# Fitting a minibinder to an acyl-CoA ligase

Let's begin with the surface our binder covers: a patch of strand, helix and loop where hydrophobic side chains lie among arginines. It belongs to an exosortase A-associated, AMP-forming acyl-CoA ligase from Betaproteobacteria.

Here is the target, possibly a single domain of that enzyme: MLLGRNADLISIAGKRSSLAYLDHQITAIPGVVDGAFFEPDAASPHGITRLCAFAVAPQLTGRQVLARLRQRVDPAFLPRPLFLVDALPRNSTGKLPRADLQALYESCRTTFRDASR

And here is the 75-residue starting binder, our first lead: MIRVTLEDFVDLAYMEGYDYYDSVDEAELDAEILIDPDTGKAYVREKGGKARELSPEEIRETVRIYIERARRRRQ

Predicted structure:
């Protein structure tokens, strides 16, 4: 996409893509109002980080979004996990600052902070 | 509310240090997990049903049960 402004290039399993392209593909799904792919910082106890995505899709389930996304992108770039959220943290210019996406990612995991007790 | 698939909820639990990891097939159950990001409470909603809150005990048990079910379906 010549009009993409997210220059973050990614390569998974020998295949190349970009966050701008992936963002476009998930947002193009009918019923998805907004969307963004995100690579969180590697910080899990098991050292595992995965390509995730956020989507605003009030009329769809995550299963439905993933099924439709599978028709648009290579399986290597399917997000794990996909978070369906009420809104993305866009600033006044429409951008998604990385710090705000990281905070959103952490808020999606609040259930587990105390559940181990 | 944040909504995730059951499989993604299990993966999130593993990434948070729960000791049970298994590859989970896409579940045939059409269930969603809802997470309140302010309180950390989680709810399960099955297709066509109302959301039911999960206790901390049920969260741990749900992860274990679904991992075991996924293993059995693969065999």
């Amino acid at each position: 996409m010549l009009l993409g402004r997210n220059a973050d290039l990614i390569s998974i399993a020998g295949k190349r893509s970009s966050l701008a392209y992936l963002d476009h593909q998930i947002t193009a799904i009918p019923g998805v109002v907004d969307g963004a792919f995100f690579e969180p910082d590697a910080a899990s106890p098991h050292g595992i980080t995965r390509l995730c995505a956020f989507a605003v899709a009030p009329q769809l389930t995550g299963r439905q979004v993933l099924a439709r996304l599978r028709q648009r992108v290579d399986p290597a770039f399917l997000p794990r996990p996909l978070f369906l959220v009420d809104a993305l943290p866009r600033n006044s210019t429409g951008k998604l600052p990385r710090a705000d996406l990281q905070a959103l990612y952490e808020s999606c995991r609040t259930t587990f902070r105390d559940a181990s007790r | 509310m944040i909504r995730v698939t059951l499989e993604d909820f299990v993966d999130l639990a593993y990434m948070e240090g729960y000791d049970y990891y298994d590859s989970v097939d896409e579940a045939e159950l059409d269930a969603e997990i809802l997470i309140d990001p302010d309180t950390g409470k989680a709810y399960v909603r099955e297709k066509g049903g109302k959301a039911r809150e999960l206790s901390p005990e049920e969260i741990r048990e749900t992860v274990r049960i679904y991992i075991e079910r996924a293993r059995r379906r693969r065999q």

Every structure and outcome you will meet is computed, and none has been tested at the bench. Each design mutates the binder and is compared with the current lead. Mutations come in pairs, so explanations are inferences.

## 1. p.Ile2Leu and p.Thr5Asp

With p.Ile2Leu and p.Thr5Asp, predicted affinity falls sharply, and no reliable binding mode emerges. In the binder's first strand, Ile2 rests against the target's Phe83, Val85 and Cys108, and Thr5 against its Gly62 and Arg63. Leucine moves a branch point and aspartate adds charge; either might spoil the fit.

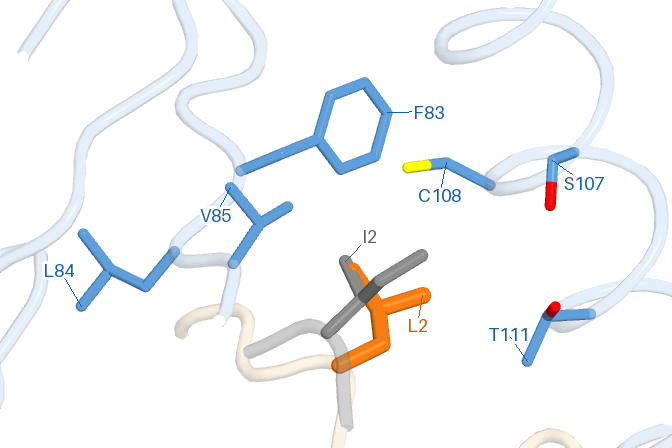
Here is p.Ile2Leu near Phe83, Val85 and Cys108, with the old side chain gray, the new one orange and target residues blue. Throughout, dashed lines are the polar contacts of just the one model drawn; some don't hold up in repeat predictions, and the text doesn't count them.

## 2. p.Val4Ile and p.Leu12Asp

The pair p.Val4Ile and p.Leu12Asp is predicted to be strongly deleterious, leaving the binder's placement uncertain. Its strand residue Val4 touches the target's Phe83, while Leu12, in its first helix, meets both Phe83 and Phe112. Burying a carboxylate against aromatic rings is costly, so I suspect the aspartate, although isoleucine could cause crowding.

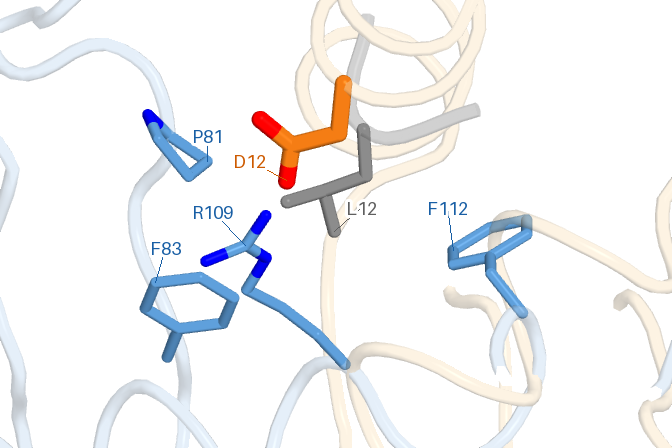
The p.Leu12Asp variant is laid onto the earlier pose, beside target Phe83 and Phe112.

## 3. p.Glu26Asp and p.Tyr66Ile

With p.Glu26Asp and p.Tyr66Ile, the modelled interface improves, and this becomes the current lead. Neither original residue, in a loop and the second helix respectively, contacts the target consistently. Asp26 now grazes the target's Arg63, while Ile66 stays clear. Elsewhere, binder Ile59 gains contact with target Thr111, and binder Arg60 loses its hydrogen bond to the target's Ala115 backbone. These small shifts offer no clear explanation.

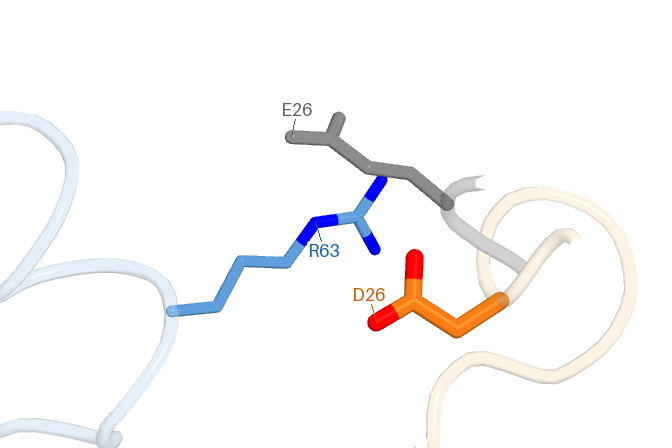
We see p.Glu26Asp near target Arg63, with the old binder laid onto the new pose.

## 4. p.Asp8Val and p.Ala13Phe

Introduce p.Asp8Val and p.Ala13Phe, and the modelled interface deteriorates badly, with no dependable pose. In the binder's first helix, Asp8 lies against the target's Pro81 and hydrogen-bonds to its Leu82 backbone, which valine's side chain cannot do. Binder Ala13 adjoins target Phe112, where a ring may not fit.

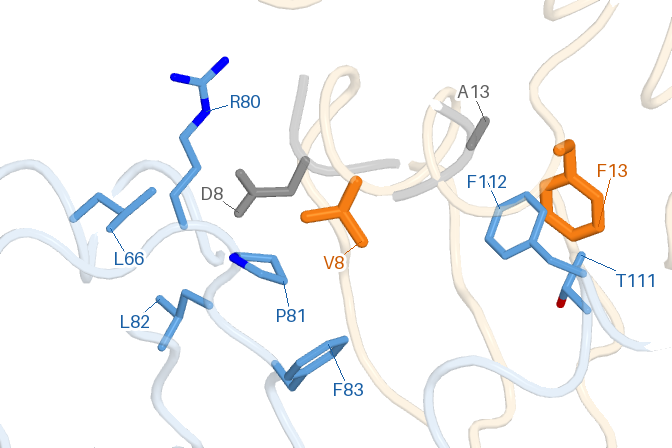
The p.Asp8Val and p.Ala13Phe variant is overlaid on the earlier pose, near target Pro81, Leu82 and Phe112.

## 5. p.Phe9Leu and p.Asp11Glu

For p.Phe9Leu with p.Asp11Glu, predicted affinity drops steeply and no convincing complex forms. On that same binder helix, Phe9 covers the target's Thr111 and Phe112, and Asp11 forms a salt bridge with its Arg80. Leucine stays hydrophobic and glutamate stays acidic, so shape or reach may matter.

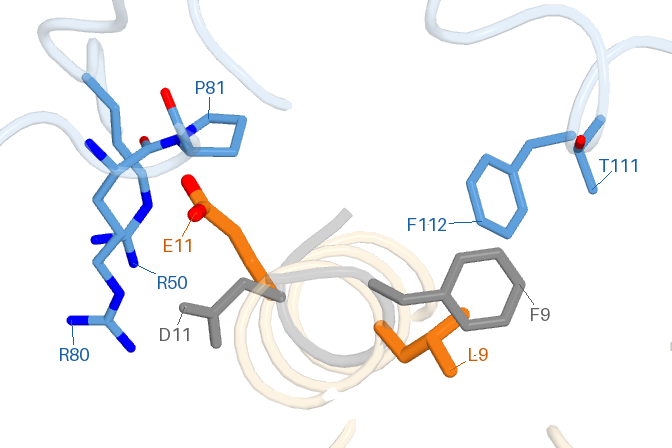
Here p.Phe9Leu and p.Asp11Glu are placed on the earlier pose, by target Arg80, Thr111 and Phe112.

## 6. p.Leu12Ala and p.Ala42Leu

Combining p.Leu12Ala with p.Ala42Leu is predicted to be highly deleterious, and the pose becomes unreliable. The current lead's Leu12 nestles among the target's Pro81, Phe83 and Phe112. Alanine would leave a gap, suggesting, as aspartate did, a need for hydrophobic bulk. Ala42, in the binder's third strand, only skims target Thr111, but enlarging it could disturb the fold.

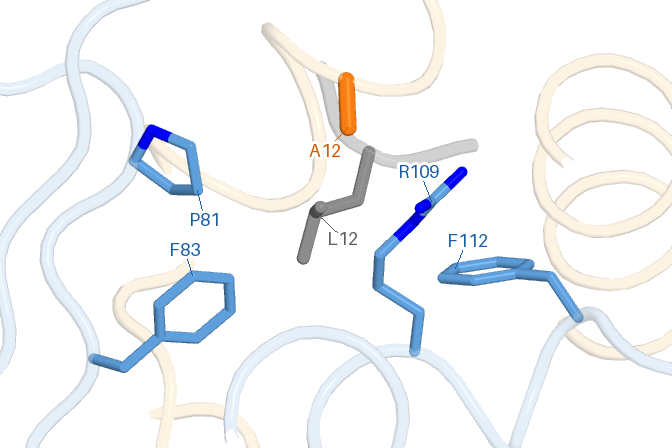
The p.Leu12Ala variant sits on the earlier pose, facing target Pro81, Phe83 and Phe112.

## 7. p.Asp11Leu and p.Lys41Arg

Under p.Asp11Leu and p.Lys41Arg, the modelled interface deteriorates so far that no pose is trustworthy. Leucine cannot replace binder Asp11's salt bridge to target Arg80. That seems the likelier cause, since the binder's third-strand Lys41 hardly reaches target Thr111 and arginine preserves its charge.

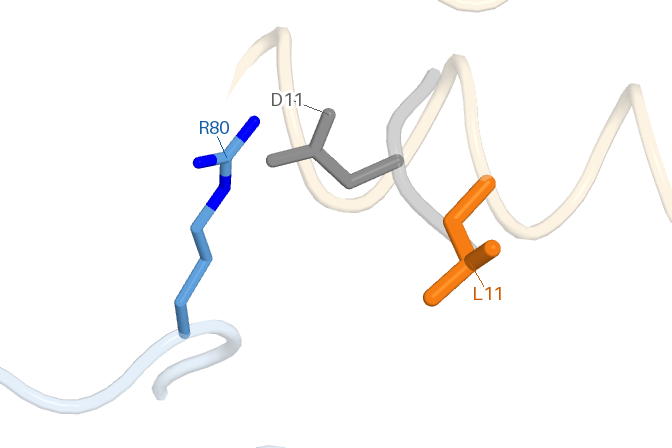
This overlay on the earlier pose shows p.Asp11Leu and target Arg80.

## 8. p.Arg3Met and p.Ile35Glu

Predicted affinity falls a long way with p.Arg3Met and p.Ile35Glu, and docking is uncertain. The binder's Arg3 pairs backbone to backbone with target Leu84, leans on that residue, and hydrogen-bonds to the target's Ala57 and Leu60 backbones. Methionine lacks arginine's side-chain donors. Glutamate, meanwhile, puts charge in the binder's second strand, where Ile35 brushes target Cys108 and Thr111.

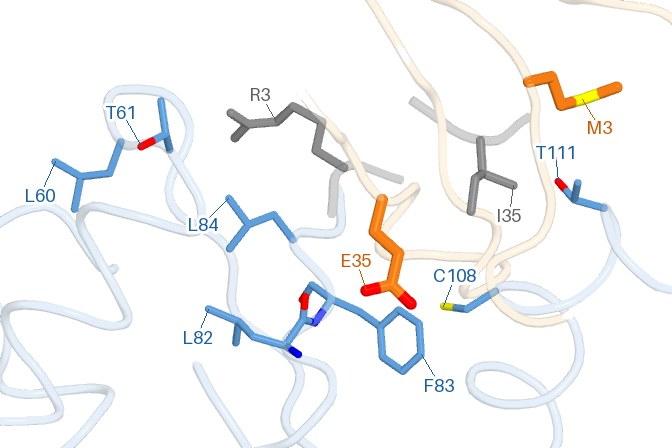
The p.Arg3Met and p.Ile35Glu variant is superposed on the earlier pose, near target Leu60, Leu84, Cys108 and Thr111.

## 9. p.Met1Tyr and p.Glu16Phe

Together, p.Met1Tyr and p.Glu16Phe are predicted to be severely deleterious, yielding no credible arrangement. Binder Met1 bonds to target Asp86 through its backbone, which tyrosine could also do. Glu16, in the binder's first helix, touches target Phe112 and pairs with target Arg109, so losing its charge is the more plausible problem.

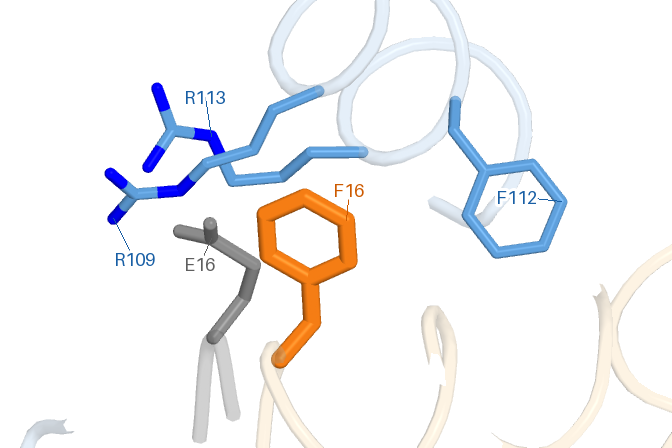
We see p.Glu16Phe with target Arg109, Phe112 and Arg113.

## 10. p.Ala13Val and p.Ala27Asp

With p.Ala13Val and p.Ala27Asp, the modelled interface deteriorates greatly, and the binder finds no settled position. Its Ala13 sits against target Phe112, where even valine may be too large, echoing phenylalanine. Its loop residue Ala27 just reaches target Arg63; any attraction aspartate offers there does not rescue the design.

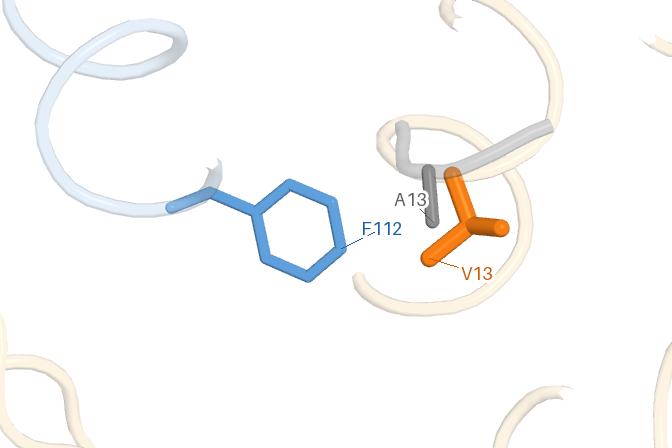
This close-up shows p.Ala13Val beside target Phe112.

## 11. p.Leu34Ile and p.Leu54Ala

The mutations p.Leu34Ile and p.Leu54Ala are predicted to be strongly beneficial, and both join the current lead. Neither position, in the second strand and a loop respectively, holds a lasting target contact before or after. Yet the pose shifts. Binder Ile2 trades target Val85 for Thr111 and Phe112, and binder Val4 also reaches Phe112. The binder's Phe9 leaves target Thr111, and its Ala13 leaves target Phe112. Perhaps repacking within the binder seats its first strand better.

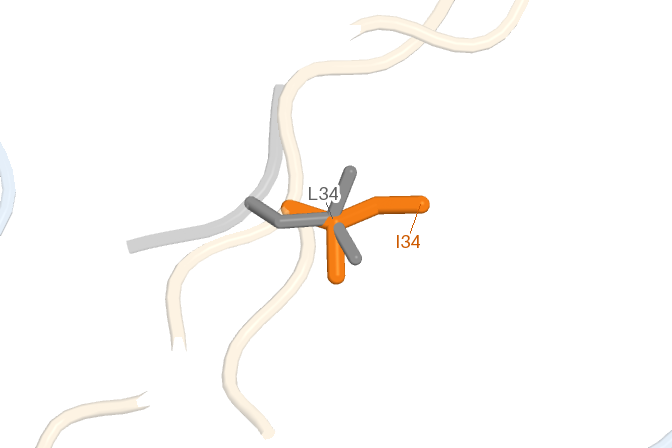
Here is p.Leu34Ile, with no target residue close enough to draw.

## 12. p.Asp11Asn and p.Arg60Leu

Predicted affinity falls substantially with p.Asp11Asn and p.Arg60Leu. The current lead's Asp11 forms salt bridges with target Arg50 and Arg80. Asparagine hydrogen-bonds to Arg50 and the Arg80 backbone, but lacks the charge. In the binder's second helix, Leu60 gives up arginine's bond to the target's Arg117 backbone and merely grazes its Ala115 and Ser116. Binder Ile2 also loses target Thr111 and Phe112, and binder Glu7 its salt bridge to target Arg63, so the loosening looks widespread.

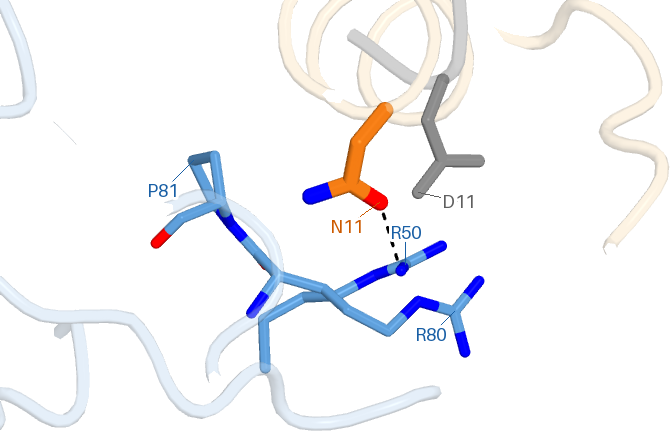
We see p.Asp11Asn among target Arg50, Arg80 and Pro81.

## 13. p.Ile2Leu and p.Tyr20Ser

The pair p.Ile2Leu and p.Tyr20Ser is predicted to be deleterious. Binder Leu2 retains isoleucine's partners, the target's Phe83, Cys108, Thr111 and Phe112. Serine drops the binder loop's faint contact with target Ser116 and Arg117, and binder Glu7 again parts from target Arg63. So leucine can occupy this site, though its share of the decline is unknown.

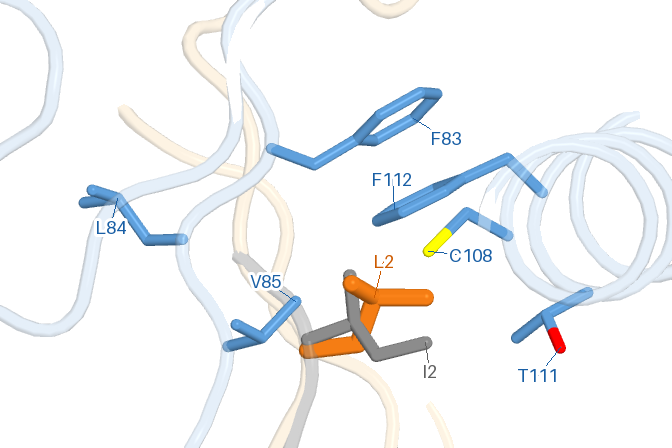
This view shows p.Ile2Leu with target Phe83, Cys108, Thr111 and Phe112.

## 14. p.Ala13Lys and p.Ile35Glu

Given p.Ala13Lys and p.Ile35Glu, the modelled interface deteriorates drastically, with no reliable pose. The current lead's Ile35 lies against target Thr111, Phe112 and Ala115, a largely nonpolar setting that probably disfavors glutamate. Its Ala13 now only skims target Ser116, but lysine would bring positive charge toward an arginine-rich surface.

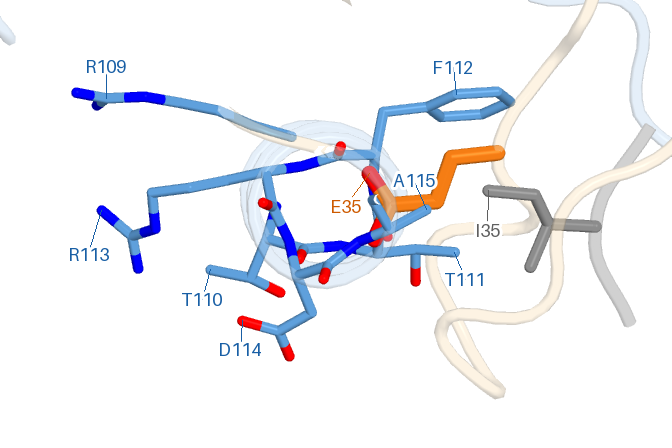
The p.Ile35Glu variant is laid onto the earlier pose, against target Thr111, Phe112 and Ala115.

## 15. p.Ile2Ala and p.Tyr14Arg

With p.Ile2Ala and p.Tyr14Arg, predicted affinity plunges and placement becomes doubtful. Alanine would vacate much of the space binder Ile2 fills among target Phe83, Cys108, Thr111 and Phe112. The binder's helical Tyr14 has no consistent target contact here, though arginine might affect the fold or add repulsion.

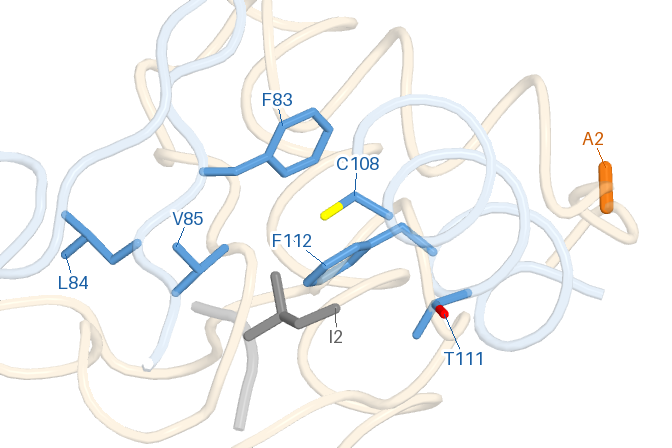
Here p.Ile2Ala is overlaid on the earlier pose, near target Phe83, Cys108 and Phe112.

## 16. p.Arg3Lys and p.Glu7Lys

Making p.Arg3Lys and p.Glu7Lys is predicted to be very deleterious, leaving no convincing complex. Lysine keeps binder Arg3's charge but may not reproduce its bonds to the target's Ala57 and Leu60 backbones. In the binder's first helix, replacing Glu7 would turn a salt bridge with target Arg63 into repulsion.

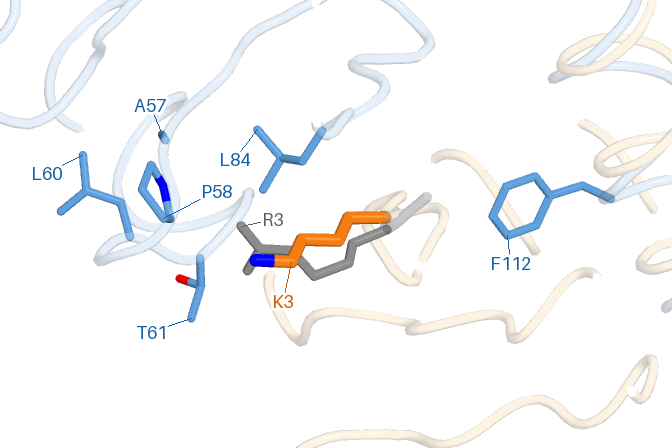
The p.Arg3Lys variant is placed on the earlier pose, by target Ala57, Leu60 and Leu84.

## What this target wants

Our best design is design 11, carrying p.Glu26Asp, p.Leu34Ile, p.Leu54Ala and p.Tyr66Ile. Its interface is confidently modelled and predicted to be far better than the starting one.

Here is its sequence: MIRVTLEDFVDLAYMEGYDYYDSVDDAELDAEIIIDPDTGKAYVREKGGKAREASPEEIRETVRIIIERARRRRQ

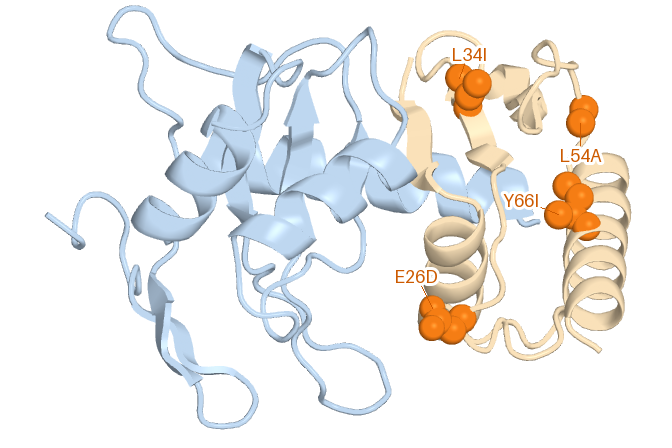
The final complex shows the target in pale blue, the binder in pale orange and the changed side chains as orange spheres.

Remembering that no mutation is tested alone, what do the predictions favor? First, hydrophobic cover for the target's Phe83 and Phe112, supplied by the binder's Ile2, Val4, Phe9, Leu12 and Ile35. Second, acids facing the target's arginines: binder Glu7 for Arg63, Asp11 for Arg50 and Arg80, and Glu16 for Arg109 and Arg113. Third, hydrogen bonds to the target's backbone, notably from binder Arg3 and Asp8.

The predictions argue against shrinking or charging the hydrophobic anchors, removing those acids, or enlarging binder Ala13. Even conservative swaps at the interface deserve caution. Both gains come from positions with little or no target contact, so the predictions favor keeping the contact residues and adjusting the scaffold that presents them.